# A Nanobody on Dihydroneopterin Aldolase: A Case Study in Molecular Recognition

One arginine gives this site its character. It is the only charged residue of the target that the starting binder touches, and it lies among greasy and neutral neighbours. The target is 7,8-dihydroneopterin aldolase from Bacteroidales, an enzyme of folate biosynthesis. The binder is a nanobody, a single antibody domain that reaches its target mainly through three loops, CDR1, CDR2 and CDR3. Every structure and every outcome described here is computed; none is measured.

Target sequence: MKTIEIALSDLHFHARHGVFKQENIVGNEFIVALNVRIPFTDGIDDDDLDATISYADLYDIIADEMKRPRKLLETVANDICLRICGKWPQILSGEITICKSTPPIPGITGSASVRLFF

Starting nanobody sequence: EVQLQASGGGFVQPGGSLRLSCAASGSTFGILFIGWFRQAPGKEREFVSAINIIGGPYSYYADSVKGRFTISRDNSKNTVYLQMNSLRAEDTATYYCAPVDAEEETAANGYWGQGTQVTVSS

Computed backbone of the complex, before any changes:
């Protein structure tokens, strides 16, 4: 079938996710990306706003879940997935990436990320 | 890990009806769609229908069954149903339920349970 991908890239958040208490107090910088796929319908041919998903509505859900500290980034990704798929059941598939920019691992010079495919 | 069990098949005359059930047990983590596939002897397995199991129901159908088959779900029983009406001889197949990759119309993760036989004959 013909589909549309809707994506948000390079979303920056300061958030307190992590298993260490210092992370929950000081926080970290996170980079989040989301893409979802929906069917291309006749409403899109007709320039109908209801035939698509608002980028702003997707962002609001992500931002809200980033405000609630969790131990696991997998939990954050799954909570976002359940909320967006619950609100837009026409979502066929998607991908959420949550990247911790400076993970508290001695000697690390890069980042750590979790990616949920749905 | 999810386990899906198809049931409700049988023999029916052309024009008749059957209702298939797909009972889910175990974890549905990461599954957006559950649906039905069928395979007639000597033919490839083909997509029949799928339904979203997360939010409000969103369903779709292969062109060959549109208007005759209705997919539904009962989340309180973790069960997906396929109501098959106006059955034809060409609907004769083993029917399988599986997690569905909705965009590709294929079984997600390659998992196939046992099917249930539907036979439409005079």
């Amino acid at each position: 079938m013909k589909t549309i991908e809707i994506a948000l890239s390079d979303l920056h958040f300061h958030a307190r996710h992590g298993v260490f208490k210092q992370e929950n107090i000081v926080g970290n910088e996170f980079i989040v990306a989301l893409n979802v796929r929906i069917p291309f319908t006749d409403g899109i041919d007709d320039d109908d706003l209801d035939a698509t998903i608002s980028y702003a509505d997707l962002y609001d859900i992500i931002a809200d879940e980033m405000k609630r500290p969790r131990k696991l980034l997998e939990t954050v990704a799954n909570d976002i997935c359940l909320r967006i798929c619950g609100k837009w059941p026409q979502i066929l598939s998607g991908e959420i990436t949550i990247c911790k920019s400076t993970p508290p691992i001695p000697g690390i010079t890069g980042s750590a990320s979790v990616r949920l495919f749905f | 890990e999810v386990q899906l069990q198809a049931s409700g098949g049988g023999f029916v005359q052309p024009g008749g009806s059957l209702r298939l059930s797909c009972a889910a047990s175990g974890s549905t983590f990461g599954i957006l769609f559950i649906g039905w596939f069928r395979q007639a002897p000597g033919k490839e397995r083909e997509f029949v229908s799928a339904i979203n199991i997360i939010g409000g129901p969103y369903s779709y159908y292969a062109d060959s069954v549109k208007g005759r088959f209705t997919i539904s779900r009962d989340n309180s029983k973790n069960t997906v149903y396929l109501q098959m009406n106006s059955l034809r001889a060409e609907d004769t197949a083993t029917y399988y339920c599986a997690p569905v990759d909705a965009e590709e119309e294929t079984a997600a993760n390659g998992y196939w349970g046992q099917g249930t036989q539907v036979t439409v004959s005079s």

Residues are numbered sequentially along each chain as shown, not by an antibody scheme. The arginine is the target's Arg37, on a strand. In the starting model the binder's Glu103, in CDR3, forms a salt bridge with it and also touches the target's Thr3. Around this polar point the contacts are largely nonpolar. From CDR1, the binder's Phe29 meets the target's Asn78, Leu32 meets Cys85 and Phe118, and Phe33 meets Leu92. From CDR2, Asn52 hydrogen-bonds to the backbone of Pro89, Ile54 lies against Cys85, and Tyr58 covers Pro39, Pro89 and Gln90. The binder's framework residue Tyr60 rests on Met1, and Ala102, in CDR3, touches Leu92.

Each variant below is built on the running best, the most favorable design so far by prediction.

## Leucine 32 to valine

Carrying leucine 32 to valine, the complex with the target is predicted to be less stable than the running best, which stays as it was. Leu32 sits in CDR1 and nestles against the target's Cys85 and Phe118. The model gives no reliable placement for Val32, so the fate of those contacts is uncertain. Valine is shorter than leucine, and a likely reason for the loss is that it fills this nonpolar spot less well.

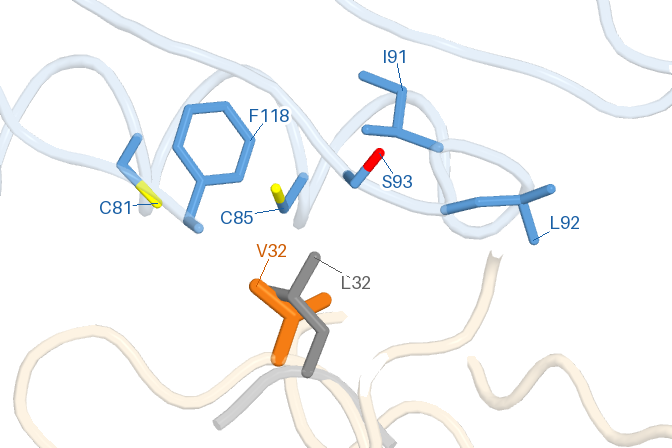
Leucine 32 to valine, with the old side chain in gray, the new one in orange and target residues, including Cys85 and Phe118, in blue. Throughout, dashed lines are the polar contacts of just the one model drawn; only those that persist from model to model count as bonds in the text.

## Phenylalanine 33 to histidine, with glutamate 104 to lysine

Here phenylalanine 33 to histidine, in CDR1, is examined together with glutamate 104 to lysine, in CDR3. Binding to the target is predicted to be enhanced by the pair, and both edits are carried forward. His33 keeps the contact that Phe33 made with the target's Leu92, while residue 104 has no steady contact before or after. Around them, the binder's Tyr60 and Glu103 now reach Leu92 as well, whereas Asn52 loses its hold on Pro89 and Ala102 its firm contact with Leu92. Histidine is aromatic like phenylalanine but more polar, which may suit a partly exposed spot. The two edits are not separated, so neither can claim the gain.

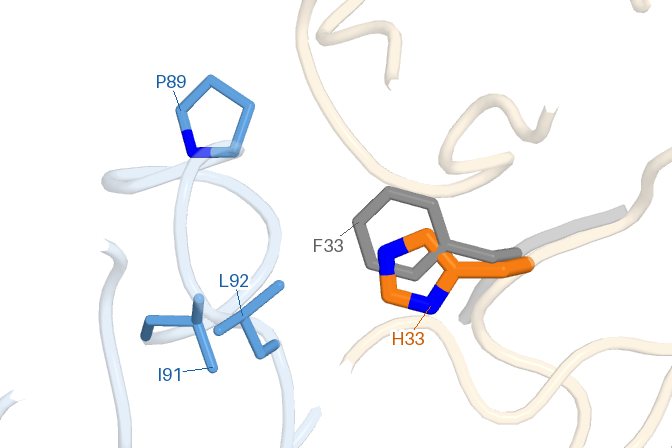
Phenylalanine 33 to histidine, shown with the target's Pro89, Ile91 and Leu92.

## Alanine 102 to isoleucine, with alanine 108 to serine

The variant with alanine 102 to isoleucine and alanine 108 to serine, both in CDR3, set against the running best, is predicted to be a stronger binder of the target. Both edits are kept. Ala102 has only a light touch on the target's Met1 and Leu92; Ile102 settles firmly against Leu92. Residue 108 makes no steady contact in either form. Elsewhere, the binder's Phe29 gains Leu116, and Asn52 regains its hydrogen bond to the backbone of Pro89. The larger nonpolar side chain at 102 probably helps by covering more of Leu92, though the serine's share is unknown.

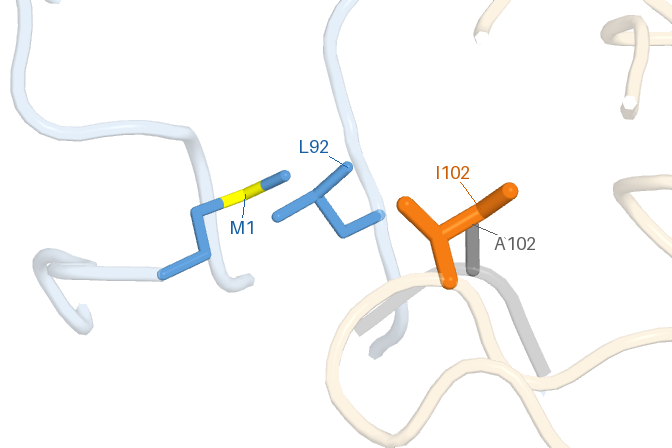
Alanine 102 to isoleucine, shown with the target's Met1 and Leu92.

## Tyrosine 58 to valine

Introducing tyrosine 58 to valine is predicted to raise binding to the target, and the edit joins the running best. In CDR2, Tyr58 lies over the target's Pro89 and Gln90; Val58 keeps Pro89 and gives up Gln90. The binder's Asn52 again loses its hydrogen bond and firm contact at Pro89, and Glu103 leaves Leu92 but now lies closely along Arg37 too. The gain comes despite a net loss of contacts. One inference is that a compact nonpolar side chain is enough against proline here.

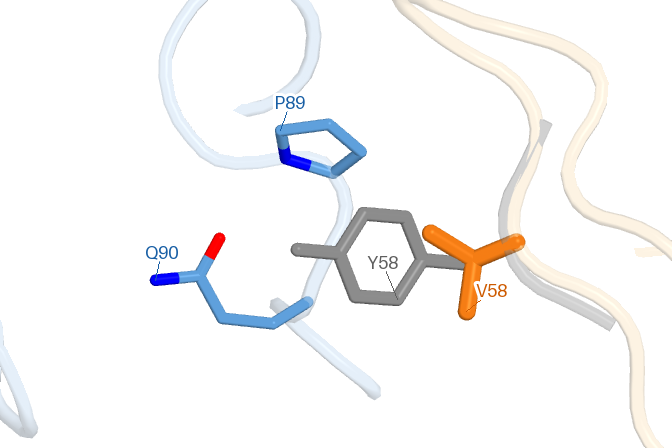
Tyrosine 58 to valine, shown with the target's Pro89 and Gln90.

## Valine 58 to alanine, with glutamate 103 to glycine

Carrying valine 58 to alanine, in CDR2, and glutamate 103 to glycine, in CDR3, the complex with the target is predicted to be far less stable than the running best, which is unchanged. Ala58 still touches the target's Pro89. At 103 the change is drastic: Glu103 has a hydrogen bond to Thr3 and a salt bridge with Arg37, while Gly103 only grazes Arg37 and Leu92. The binder's Tyr60 also leaves Met1, although Asn52 recovers its hydrogen bond at Pro89. Glycine has no charge to offer the arginine, a probable source of much of the loss, but the smaller side chain at 58 may contribute.

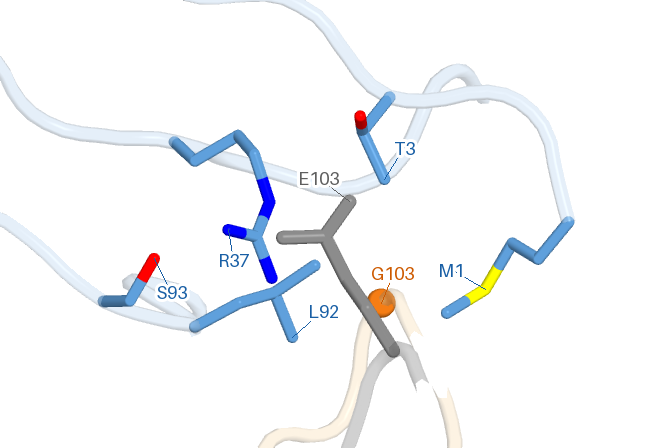
Glutamate 103 to glycine, shown with the target's Thr3, Arg37 and Leu92.

## Histidine 33 to serine, with asparagine 52 to aspartate

Here histidine 33 to serine, in CDR1, is examined with asparagine 52 to aspartate, in CDR2. Binding to the target is predicted to be greatly diminished by the pair, and neither edit is kept. In the running best, His33 rests on the target's Leu92 and Asn52 lightly brushes Pro89. Neither new side chain can be placed with confidence. Serine is small and has no ring to cover a leucine, and aspartate brings a negative charge to a mostly neutral surface. Either could be responsible.

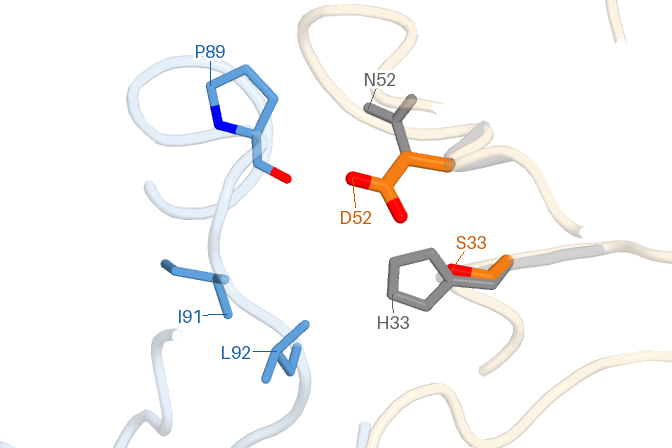
Histidine 33 to serine and asparagine 52 to aspartate, laid onto the earlier design's pose, with the target's Pro89, Ile91 and Leu92.

## Asparagine 52 to tryptophan

The asparagine 52 to tryptophan variant, set against the running best, is predicted to be a much weaker binder of the target, and asparagine stays. Asn52, in CDR2, makes only slight contact with the target's Pro89, so there is little for the edit to forfeit directly. Trp52 has no dependable position in the model. Its far greater bulk may not fit between the loop and the target, which would disturb more than this one contact.

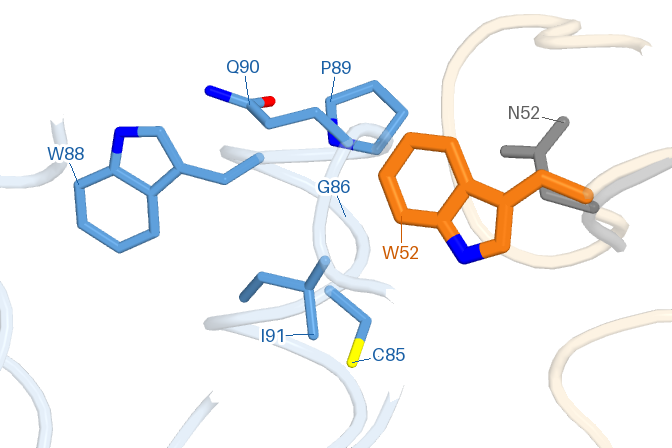
Asparagine 52 to tryptophan, laid onto the earlier design's pose, with the target's Cys85, Pro89 and Ile91.

## Leucine 32 to methionine

Introducing leucine 32 to methionine is predicted to lower binding to the target markedly, so leucine is retained. The contacts do not explain this. Met32, in the same CDR1 position, still meets the target's Cys85 and Phe118, and it even adds Ile91. Methionine is nonpolar and similar in size to leucine but more flexible; the cost of holding it still is one possible reason. An extra contact, evidently, need not mean a better prediction.

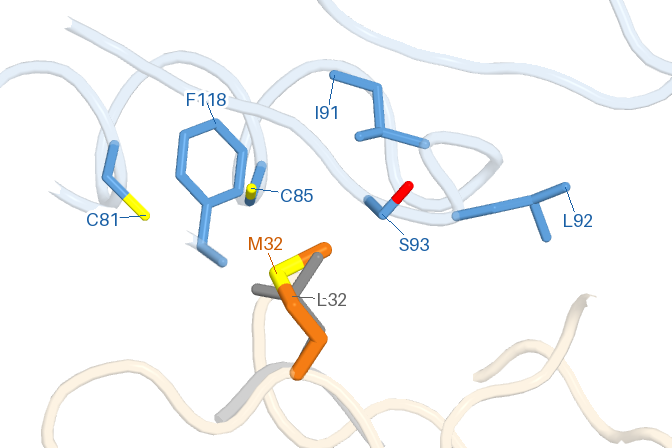
Leucine 32 to methionine, shown with the target's Cys85, Ile91 and Phe118.

## Phenylalanine 29 to leucine

Carrying phenylalanine 29 to leucine, the complex with the target is predicted to be about as stable as the running best, and the edit is not adopted. Phe29, in CDR1, touches the target's Asn78 and Leu116, and Leu29 touches both as well. The binder's Tyr60 loses its contact with Met1, without a clear penalty. The preserved contacts suggest that this position needs a nonpolar side chain more than an aromatic ring.

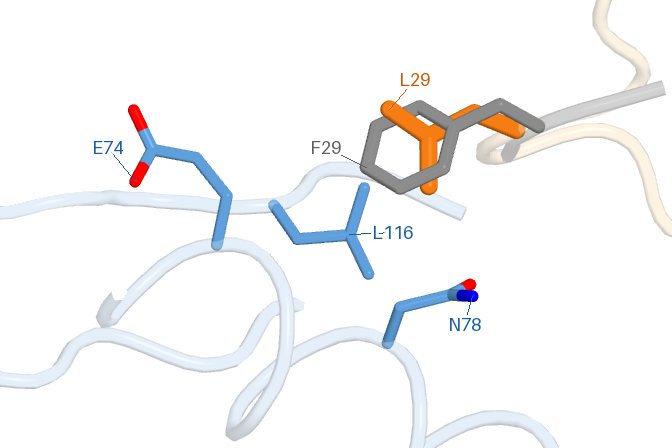
Phenylalanine 29 to leucine, shown with the target's Asn78 and Leu116.

## Glycine 56 to leucine

Here glycine 56 to leucine is examined. Binding to the target is predicted to be diminished by it, and glycine remains. Position 56 is in CDR2, at the margin of the target's Pro89. Leu56 touches that proline as faintly as Gly56 does, so the added side chain earns nothing there. The binder's Tyr60 again leaves Met1, but the same loss accompanied the near-neutral leucine at 29 and cannot settle the matter. Glycine's unusual backbone freedom may be what is missed.

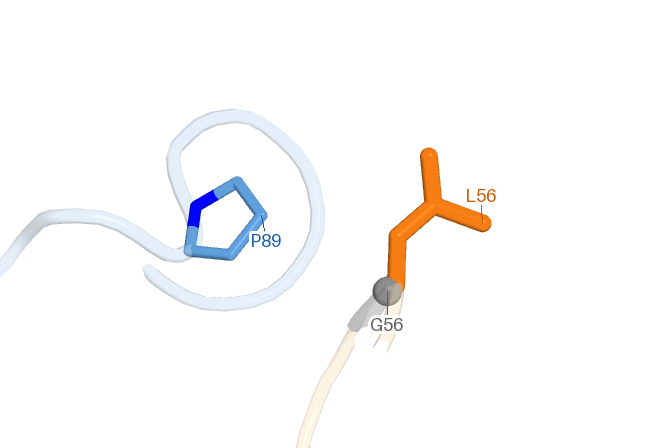
Glycine 56 to leucine, shown with the target's Pro89.

## Phenylalanine 29 to valine

The phenylalanine 29 to valine variant, set against the running best, is predicted to be a stronger binder of the target, and valine 29 is carried forward. Val29 keeps the contact with the target's Asn78 but drops Leu116. Meanwhile the binder's Leu32, unchanged in itself, comes to touch Ile91 in addition to Cys85 and Phe118. A smaller side chain at 29 may let CDR1 settle more favorably, though the contacts only partly account for the gain.

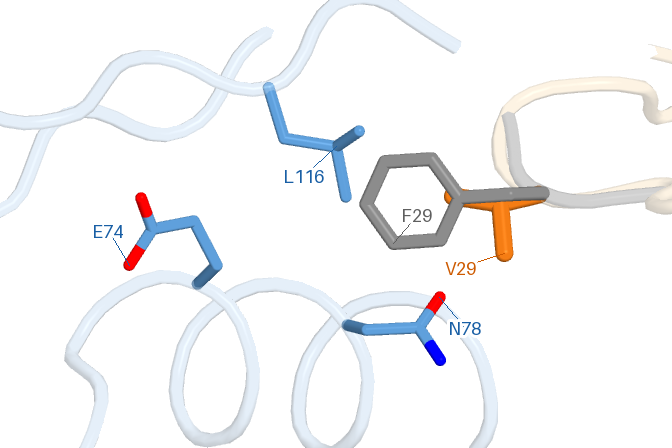
Phenylalanine 29 to valine, shown with the target's Asn78 and Leu116.

## Glycine 56 to arginine, with isoleucine 102 to phenylalanine

Introducing glycine 56 to arginine, in CDR2, and isoleucine 102 to phenylalanine, in CDR3, is predicted to lower binding to the target greatly. Neither is kept. Locally the edits look harmless: Arg56 gains firm contact with the target's Pro89, and Phe102 keeps Met1 and Leu92, the two residues Ile102 covers. The damage appears next door, where the binder's Glu103 loses its hydrogen bond and close contact with Thr3. The bulkier ring at 102 may push its neighbour aside, but arginine 56 cannot be excluded as a cause.

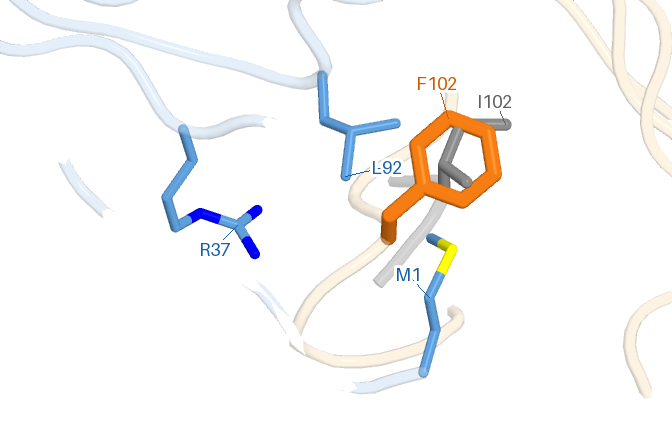
Isoleucine 102 to phenylalanine, shown with the target's Met1, Arg37 and Leu92.

## Valine 58 to isoleucine

Carrying valine 58 to isoleucine, the complex with the target is predicted to be about as stable as the running best, and valine is kept. Ile58, in CDR2, stays against the target's Pro89 and reaches Gln90 too, a contact that brings no evident benefit. The two side chains are both branched and nonpolar, differing by one carbon, which plausibly explains why they are nearly interchangeable.

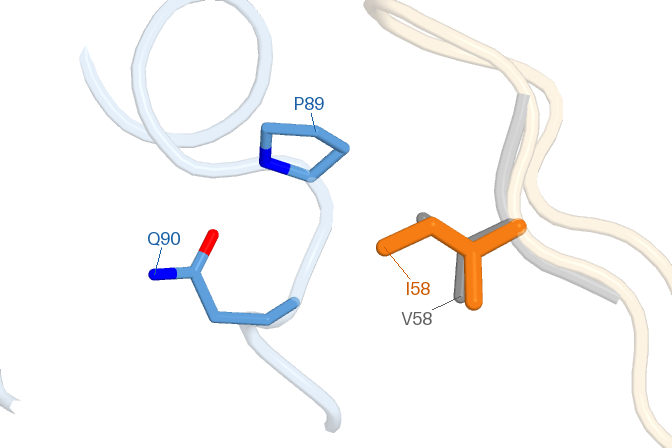
Valine 58 to isoleucine, shown with the target's Pro89 and Gln90.

## Asparagine 52 to glutamine, with glutamate 103 to aspartate

Here asparagine 52 to glutamine, in CDR2, is examined with glutamate 103 to aspartate, in CDR3. Binding to the target is predicted to be strongly diminished by the pair, and the running best stands. Glu103 bonds to the target's Thr3 and pairs with Arg37; Asn52 just grazes Pro89. Neither replacement has a trustworthy position. Aspartate keeps the negative charge but is one carbon shorter, so it may reach Arg37 less well. Glutamine's part in the loss remains open.

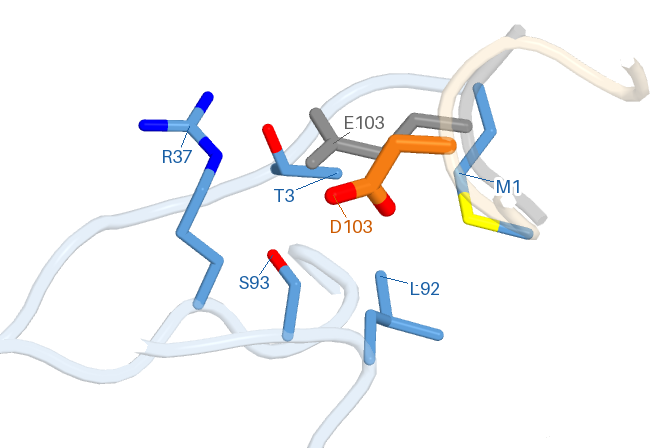
Glutamate 103 to aspartate, laid onto the earlier design's pose, with the target's Thr3, Arg37 and Leu92.

## Glycine 30 to leucine

The glycine 30 to leucine variant, set against the running best, is predicted to be a weaker binder of the target, and glycine stays. Gly30, in CDR1, lightly skims the target's Leu116, Phe117 and Phe118. Leu30 presses firmly on Leu116, but its neighbours pay: the binder's Val29 loses Asn78, Leu32 loses Ile91 and Ile54 loses Leu82. The added bulk probably shifts the loops out of a better fit.

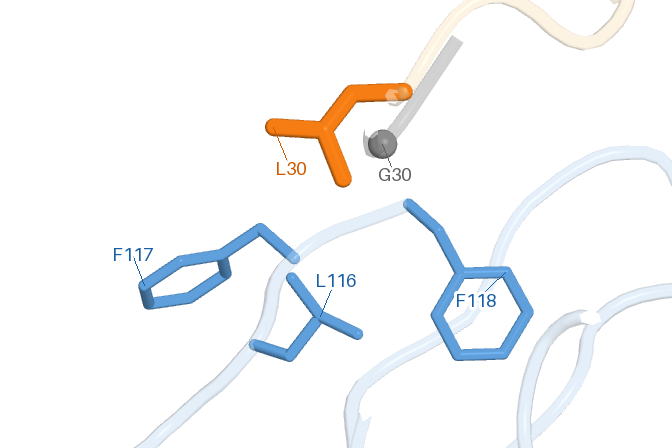
Glycine 30 to leucine, shown with the target's Leu116, Phe117 and Phe118.

## Valine 29 to isoleucine, with leucine 32 to histidine

Introducing valine 29 to isoleucine and leucine 32 to histidine, both in CDR1, is predicted to lower binding to the target severely, and both are dropped. Val29 touches the target's Asn78, and Leu32 touches Cys85, Ile91 and Phe118. The model cannot place either new side chain securely. Histidine is polar where leucine meets mostly nonpolar surface, which makes it the likelier culprit, but isoleucine 29 is not tested apart from it.

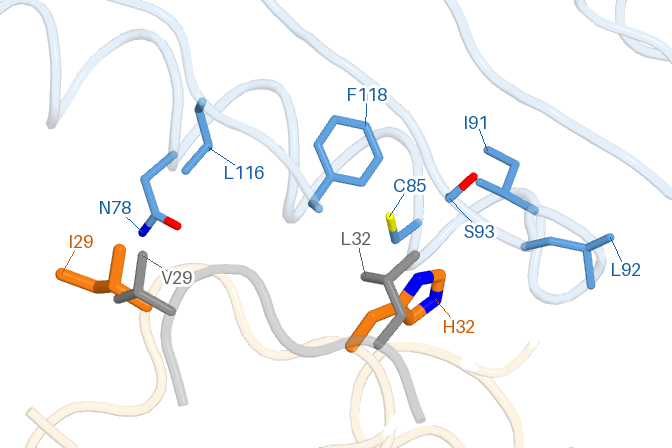
Valine 29 to isoleucine and leucine 32 to histidine, shown with the target's Asn78, Cys85, Ile91 and Phe118.

## Isoleucine 102 to serine

Carrying isoleucine 102 to serine, the complex with the target is predicted to be far less stable than the running best, and isoleucine remains. Ile102, in CDR3, covers the target's Met1 and Leu92. Ser102 has no reliable placement. Serine is small and polar, so it probably cannot replace the nonpolar cover that these two residues receive.

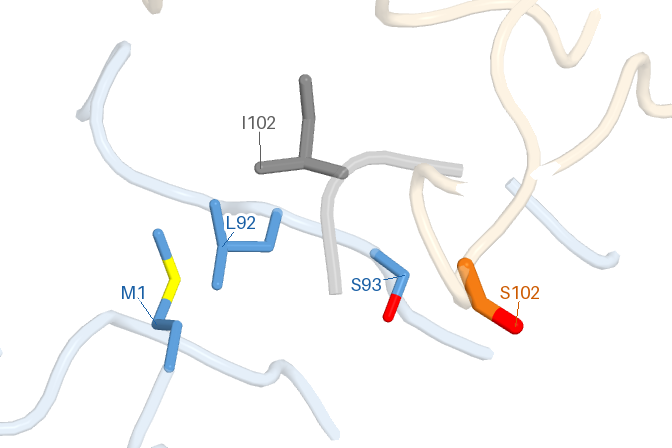
Isoleucine 102 to serine, laid onto the earlier design's pose, with the target's Met1 and Leu92.

## Histidine 33 to valine

Here histidine 33 to valine is examined. Binding to the target is predicted to be greatly diminished by it, and histidine is kept. His33, in CDR1, rests on the target's Leu92, while Val33 cannot be positioned with confidence. Valine is nonpolar, so greasiness alone seems not to be enough; the aromatic ring that it lacks may matter here.

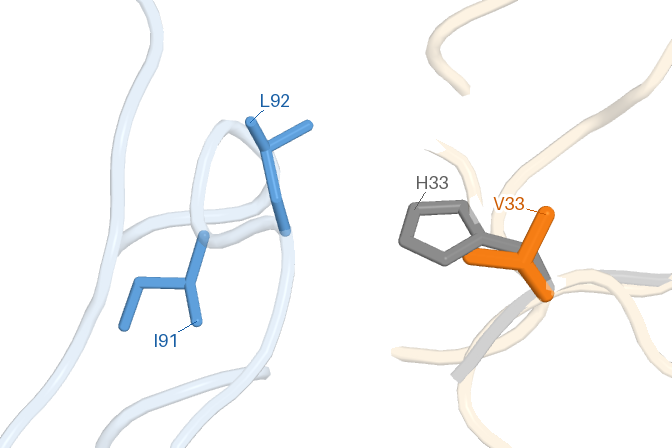
Histidine 33 to valine, laid onto the earlier design's pose, with the target's Ile91 and Leu92.

## The overall best

The best design overall is the one that took up valine 29, and it is predicted to bind far better than the start. It carries valine 29, histidine 33, valine 58, isoleucine 102, lysine 104 and serine 108.

Final nanobody sequence: EVQLQASGGGFVQPGGSLRLSCAASGSTVGILHIGWFRQAPGKEREFVSAINIIGGPVSYYADSVKGRFTISRDNSKNTVYLQMNSLRAEDTATYYCAPVDIEKETASNGYWGQGTQVTVSS

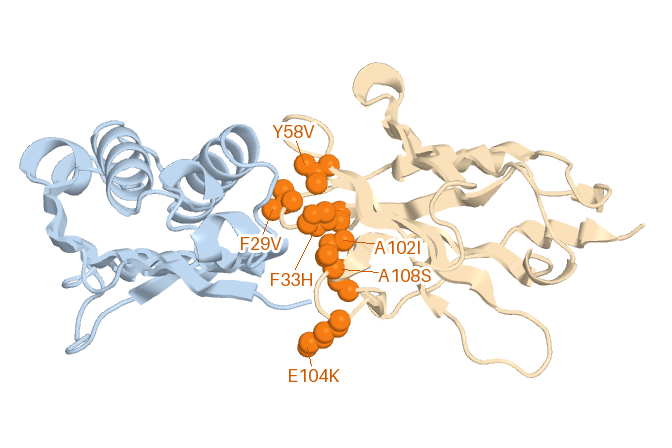
The whole final complex, target in pale blue and binder in pale orange, with side chains that differ from the start as orange spheres.

## What this target wants from a binder

The predictions favor a mostly nonpolar surface with one well-placed negative charge. Glutamate at 103 answers the target's Arg37 and Thr3; glycine and aspartate there both accompany large predicted losses, though always beside a second edit. Next to it, isoleucine at 102 suits Met1 and Leu92. Serine is clearly disfavored, and phenylalanine is doubtful because it came with arginine 56.

In CDR1, leucine at 32 is the choice for the pocket of Cys85, Ile91 and Phe118, since every replacement tried fares worse, even methionine with its fuller contacts. Histidine at 33 suits Leu92, and valine does not. At 29, valine is favored near Asn78, with leucine and phenylalanine somewhat behind. In CDR2, valine or isoleucine at 58 serves Pro89, and Ile54 covers Leu82 and Cys85. The framework's Tyr60 adds contact with Met1 and Leu92.

What to avoid is chiefly bulk where the loops run close to the target: leucine at glycine 30 or 56, or tryptophan at asparagine 52. More contact is not a reliable guide by itself, as several variants gain a touch and still lose predicted affinity.